An arginine on a loop of the target, a protease inhibitor from the Brassicaceae (possibly just one domain of it), sits among side chains from several parts of a 118-residue nanobody.

Target sequence: MSSECAGKNSWPELLGTNGDYAASVIERENSRVDAMVILDGTPVTGDFRCDRVRVRVNRNRIVVQVPTTG

Starting nanobody: QVQLVESGGGLVQPGGSLRLSCAASGFTFDDYDLNWYRQVPGQGLEWVTSIDDDGDTFYADSVKGRFTVSRDNPKSTVSLQMNSLKPEDTGVYYCMADRLDYDGEKHWGQGTQVTVSS

The predicted pose of the binder on its target:
Amino acid sequence: MSSECAGKNSWPELLGTNGDYAASVIERENSRVDAMVILDGTPVTGDFRCDRVRVRVNRNRIVVQVPTTG
Amino acid sequence: QVQLVESGGGLVQPGGSLRLSCAASGFTFDDYDLNWYRQVPGQGLEWVTSIDDDGDTFYADSVKGRFTVSRDNPKSTVSLQMNSLKPEDTGVYYCMADRLDYDGEKHWGQGTQVTVSS
Repeated sequence: MSSECAGKNSWPELLGTNGDYAASVIERENSRVDAMVILDGTPVTGDFRCDRVRVRVNRNRIVVQVPTTG
Repeated sequence: QVQLVESGGGLVQPGGSLRLSCAASGFTFDDYDLNWYRQVPGQGLEWVTSIDDDGDTFYADSVKGRFTVSRDNPKSTVSLQMNSLKPEDTGVYYCMADRLDYDGEKHWGQGTQVTVSS
């Protein structure tokens, strides 16, 4: 993945944490992004945005994919 | 249009209790997860608790055992019972509605101030 966005753009350390907690950490660490908790496998738009991080979780709200801007 | 309105904040002594409420309109309340966040002075936004559309609850470690989230779908309200309050619970509390199974829709309230001080 190209790293085209200003500021922190990837949070590998949040894998396996609670997704709601993770979203709050992400927005705290990069005030330019909106972090959204979404169930893994949910259809999403195909566009790319530097101001958006999708936090993919399982049904127990645990992060299952490294959150990144996009 | 979508609206979330928090209420129930105030000043309380350490060890006290408060009950926050959030009244929702403009969307199908039953389909949404409901969340409480707080803005702590000098710090960023912190997740507090969530209750999903099936009624399952999730809590930040810092509030487990002290806070209880609940929802009343017929009244389109979510509530937060806060017991054994501590000064570090001070902040502006926001309710937020989203759906895990749908990309892109987050709805925020305006917030209610909670101050825990002697």

That arginine is R61, numbering sequentially along each chain rather than by an antibody scheme. The site also takes in a helix carrying D20, Y21 and E27, and strands carrying V37, I38 and R54. Every structure and every gain or loss in binding here is computed, and none has been checked by experiment. Each variant makes one swap in the current lead, the best design so far, and is compared with it.

## Variant 1: F58L

Q: Binder F58, in CDR2, rests against target R61. Classify the predicted effect of F58L on binding as increased, decreased or unchanged.

A: Decreased, and the starting design remains the lead. The variant has no reliable pose, so its contacts are unknown. An aromatic face suits arginine's flat, charged end, and leucine probably cannot replace it.

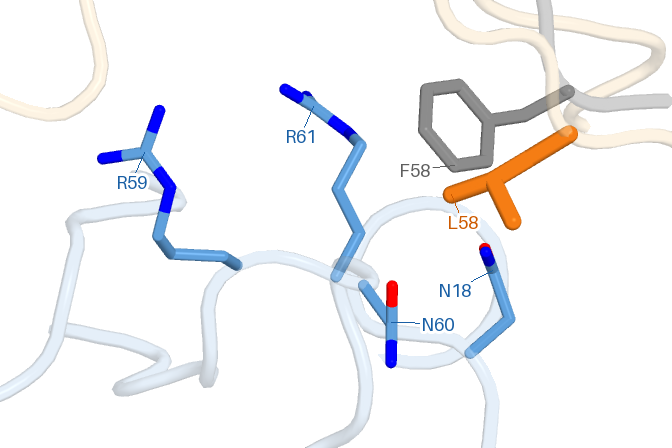
F58L near target N18, R59, N60 and R61, with the old side chain gray, the new one orange and target residues blue. Only one of the repeated predictions is pictured each time, with dashes for its possible hydrogen bonds; the description keeps to bonds found in a majority of the models.

## Variant 2: Y102P

Q: Binder Y102, in CDR3, grazes target I38 and T42. Is predicted binding preserved, improved or reduced following Y102P?

A: Greatly reduced, so the swap is dropped. No dependable pose emerges. Proline restricts the backbone and removes its amide hydrogen, which may distort the binder's loop.

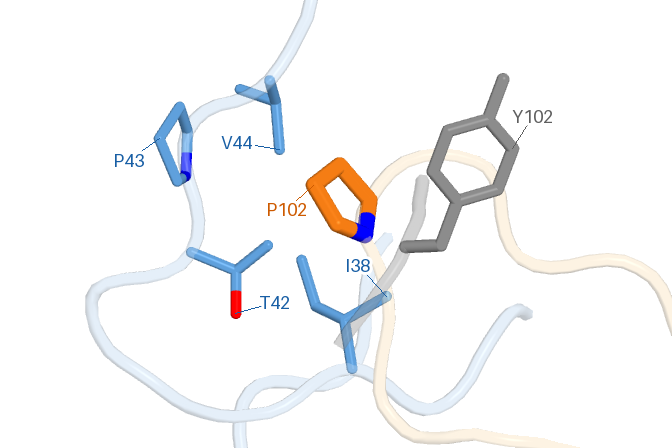
Y102P near target I38, T42, P43 and V44.

## Variant 3: S50T

Q: Binder S50, in CDR2, lightly touches target D20 and R61. Is S50T expected to be affinity-enhancing or affinity-reducing?

A: Expected to be enhancing, and this variant becomes the lead. Threonine makes the same light contacts. Elsewhere, binder L45 loses a backbone hydrogen bond to target R28, and binder D54 loses a salt bridge to target R59. The contacts do not explain the gain, though the added methyl may fill space or steady the binder.

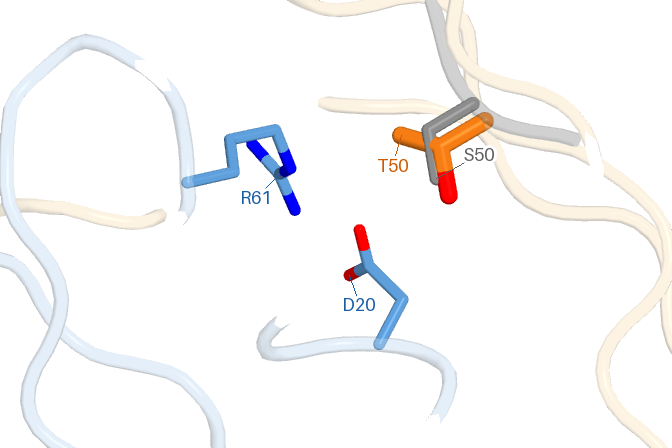
S50T beside target D20 and R61.

## Variant 4: D52W

Q: Binder D52, in CDR2, just reaches target R61. Should I expect D52W to boost binding?

A: No, expect a steep decline. The lead keeps D52. The variant cannot be placed with confidence; tryptophan may be too bulky here, and it removes a negative charge near the arginine.

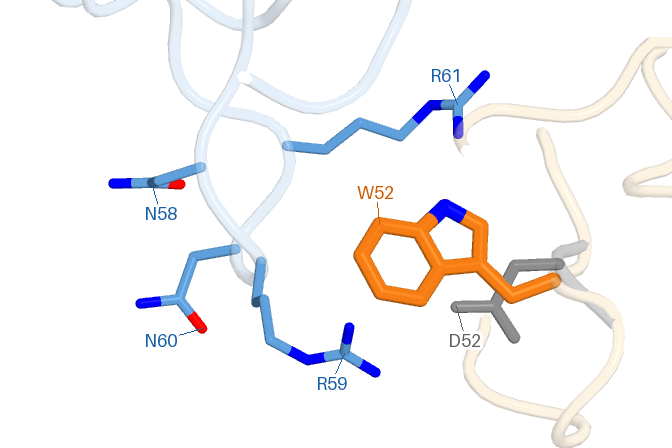
D52W near target N58, R59, N60 and R61.

## Variant 5: D103E

Q: Binder D103, in CDR3, lies against target V44, hydrogen-bonds to the backbone of T45 and forms a salt bridge with R54. Does D103E increase predicted binding, decrease it or leave it unchanged?

A: It increases it, and E103 joins T50 in the lead. Glutamate keeps the same partners. Its extra methylene may let the acid reach them more comfortably, but the contacts alone show no reason for the gain.

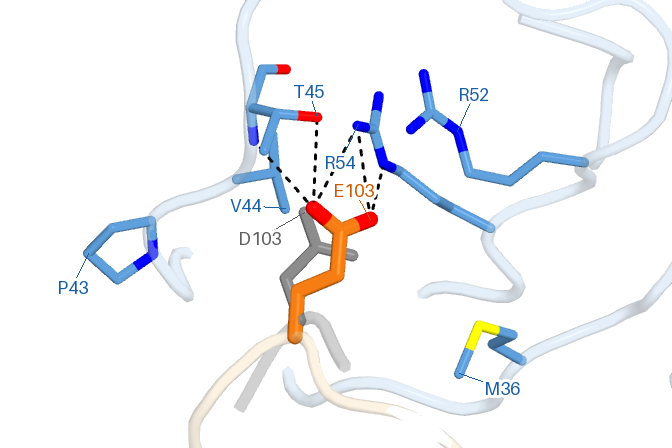
D103E among target M36, P43, V44, T45, R52 and R54.

## Variant 6: D56G

Q: Binder D56, in CDR2, has no lasting contact with the target. Is modelled binding preserved, improved or reduced following D56G?

A: Roughly preserved, and the lead stands. Glycine makes no lasting contact either, so this side chain seems to contribute little to the interface.

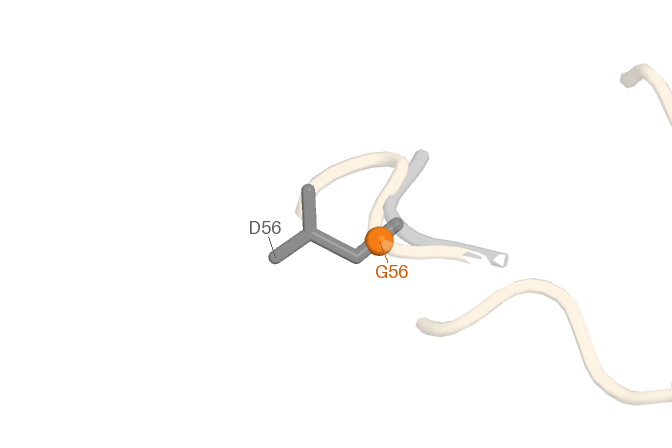
D56G, with no target residue close enough to draw.

## Variant 7: Y102A

Q: Binder Y102 still brushes target I38 and T42. Is Y102A expected to enhance or reduce affinity?

A: Expected to do neither, so the lead keeps tyrosine. Alanine retains only a faint touch on T42. The ring appears dispensable, which suggests that proline's trouble lies in the backbone.

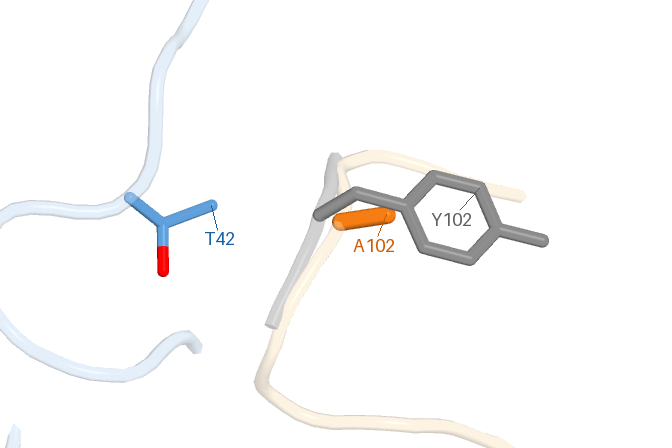
Y102A beside target T42.

## Variant 8: D33Y

Q: Binder D33, in CDR1, forms a salt bridge with target R61. Should I expect a boost in binding from D33Y?

A: No, expect a large decline. D33 stays. There is no trustworthy pose to inspect, but tyrosine cannot supply the negative charge that pairs with R61, and its ring may crowd the site.

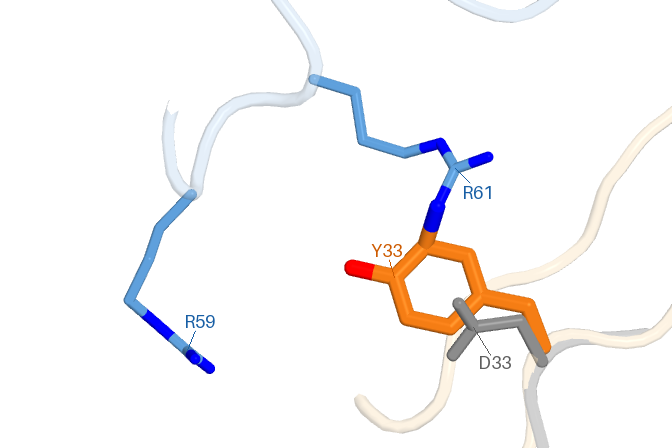
D33Y near target R59 and R61.

## Variant 9: E103R

Q: Binder E103 contacts target V44, the T45 backbone and, through a salt bridge, R54. Classify predicted binding after E103R as increased, decreased or unchanged.

A: Sharply decreased, and the swap is discarded. Arginine hydrogen-bonds to T45, but the salt bridge is gone and its positive charge lies close to target R49, R52 and R54. Repulsion from this basic patch is a likely cause.

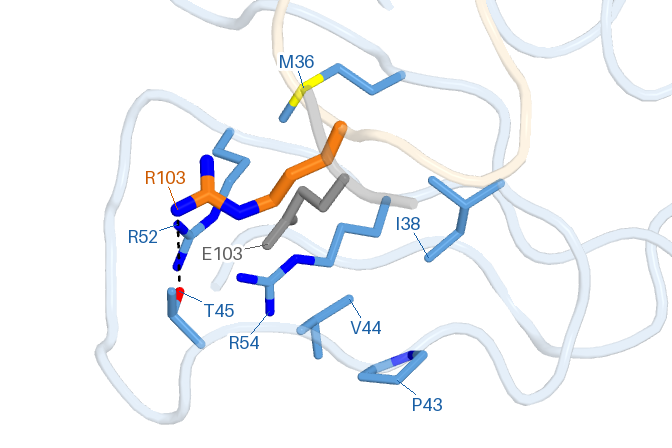
E103R among target M36, I38, P43, V44, T45, R52 and R54.

## Variant 10: D98N

Q: Binder D98, in CDR3, makes no steady contact with the target. Is predicted binding preserved, improved or reduced following D98N?

A: Improved, and the lead now carries T50, N98 and E103. Asparagine grazes target V37, too slight a contact to explain much. A neutral amide may be easier than a charged acid to hold beside this hydrophobic residue.

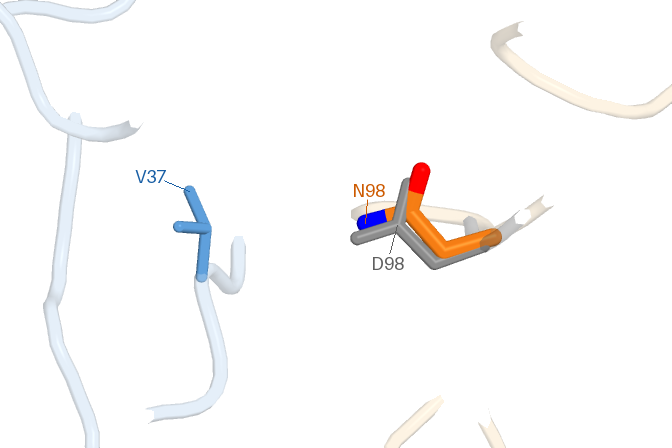
D98N beside target V37.

## Variant 11: T50E

Q: Binder T50 sits in light contact with target D20 and R61. Is T50E expected to be affinity-enhancing or affinity-reducing?

A: Expected to be strongly reducing, so T50 stays. Glutamate lies against R61 and forms a salt bridge with it, but also brings negative charge close to D20. That repulsion, perhaps with a poorer fit, seems to outweigh the new pairing.

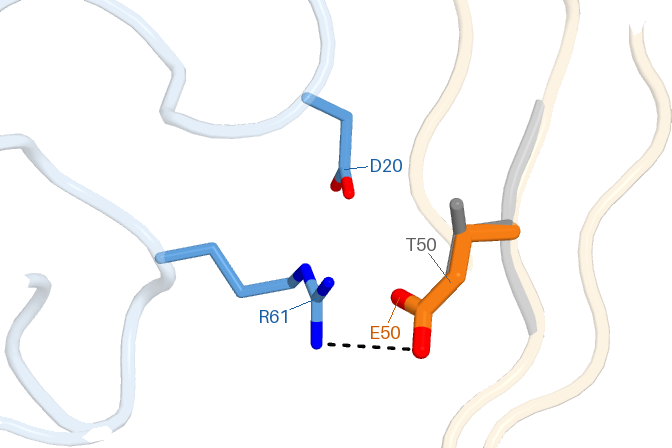
T50E beside target D20 and R61.

## Variant 12: D52W

Q: Binder D52 still grazes target R61, in a lead that has since acquired N98 and E103. Should I expect D52W to boost binding in this setting?

A: No, expect another steep decline, and D52 is retained. This time there is a pose, with tryptophan lying against target N60 and R61. The added contact does not explain the loss; the missing charge or the strain of housing a large ring might.

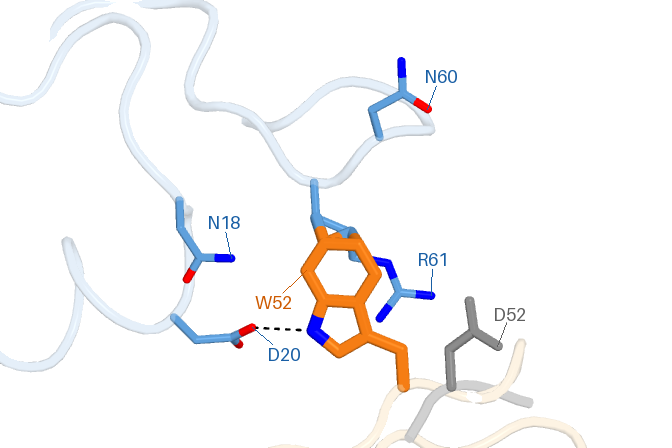
D52W near target N18, D20, N60 and R61.

## Variant 13: Y102Q

Q: In the current lead, binder Y102 only skims target T42. Is computed binding increased, decreased or unchanged by Y102Q?

A: Essentially unchanged, and the swap is not adopted. Glutamine brushes I38 and T42. With tyrosine, alanine and glutamine faring alike, the side chain here probably matters little as long as the backbone is undisturbed.

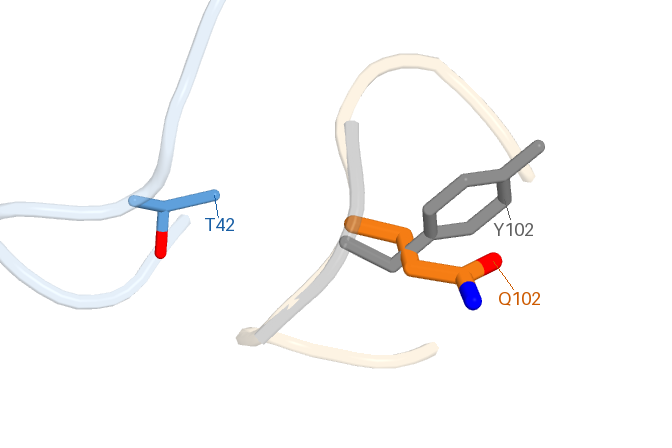
Y102Q beside target T42.

## Variant 14: K106L

Q: Binder K106, in CDR3, forms salt bridges with target E27 and D34, hydrogen-bonds to the backbone of A35 and lies along M36. Is predicted binding preserved, improved or reduced following K106L?

A: Heavily reduced, so K106 remains. Leucine keeps only a slight touch on M36. Lysine appears to suit this spot because its hydrocarbon stem meets methionine while its charged tip serves the acids and the backbone; leucine has no such tip.

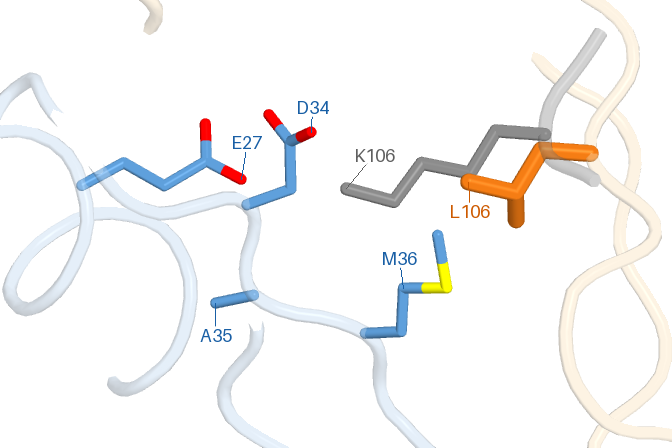
K106L among target E27, D34, A35 and M36.

## Variant 15: T50A

Q: Binder T50 lightly touches target D20 and R61. Is T50A expected to raise or lower affinity?

A: Expected to lower it greatly, and the lead holds. The pose shifts: alanine rests against target Y21, and binder L100 loses its contact with R61. Threonine's bulk or its hydroxyl may help seat the nanobody, and alanine lacks both.

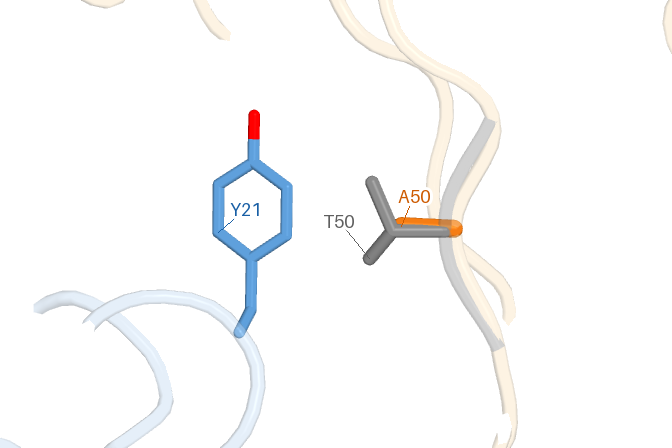
T50A near target Y21, with the old binder laid onto the new pose.

## Variant 16: E103W

Q: Binder E103 pairs with target R54, rests on V44 and hydrogen-bonds to the T45 backbone. Should I expect E103W to boost binding?

A: No, expect a large drop. The lead keeps E103. Tryptophan lies against V44 and T45 and hydrogen-bonds to the backbone of P43, but has no salt bridge to R54. Taken with the aspartate, glutamate and arginine results, this suggests that negative charge matters more here than added surface.

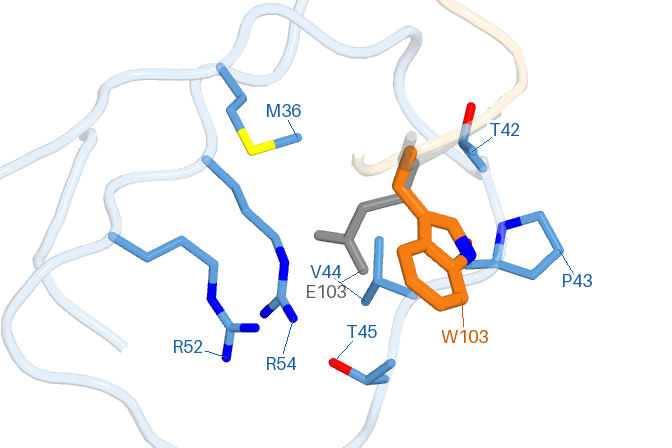
E103W among target M36, T42, P43, V44, T45, R52 and R54.

## Variant 17: T50V

Q: Binder T50 grazes target D20 and R61. Classify the predicted effect of T50V on binding as increased, decreased or unchanged.

A: About unchanged, so threonine stays. Valine, which has threonine's shape without its hydroxyl, rests against R61. Since both outdo alanine and glutamate, and threonine outdoes serine, a compact, neutral, beta-branched side chain seems to be what counts.

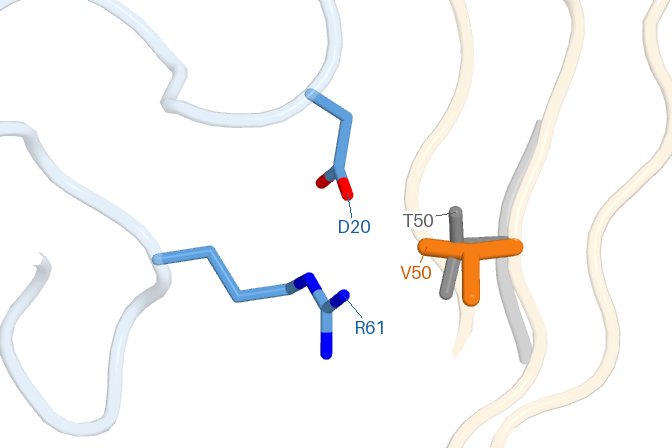
T50V beside target D20 and R61.

## What this target wants

The best design carries S50T, D98N and D103E. It is predicted to bind far better than the starting nanobody, and its interface is modelled with confidence.

Final sequence: QVQLVESGGGLVQPGGSLRLSCAASGFTFDDYDLNWYRQVPGQGLEWVTTIDDDGDTFYADSVKGRFTVSRDNPKSTVSLQMNSLKPEDTGVYYCMANRLDYEGEKHWGQGTQVTVSS

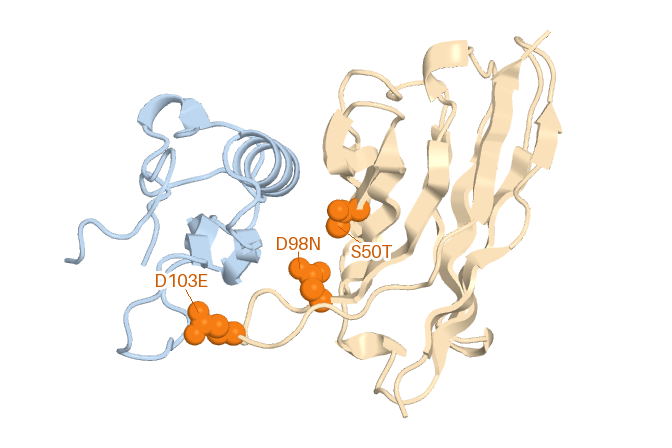
The final complex, with the target pale blue, the binder pale orange and side chains that differ from the start as orange spheres.

The predictions favor matching the target's charges: binder D33 against target R61, an acid at binder 103 (preferably glutamate) against target R54, and binder K106 against target E27 and D34. Near R61, they also favor an aromatic ring at binder 58, the small acid at 52 and threonine or valine at 50. At binder 98, beside target V37, neutral asparagine is preferred to aspartate.

Much of the modelled packing comes from positions that no variant tests. Binder W47, in the framework, covers target N18, D20 and Y21. Binder L100, in CDR3, nestles against target V37, I38, L39, V57 and R61, and its backbone hydrogen-bonds to the L39 backbone and to T42.

Binder 56 and 102 appear to allow some freedom, though not proline at 102. The predictions also argue against tryptophan at 52, alanine at 50, placing like charges together near target D20 or R54, and trading the salt bridges at binder 33, 103 or 106 for hydrophobic bulk.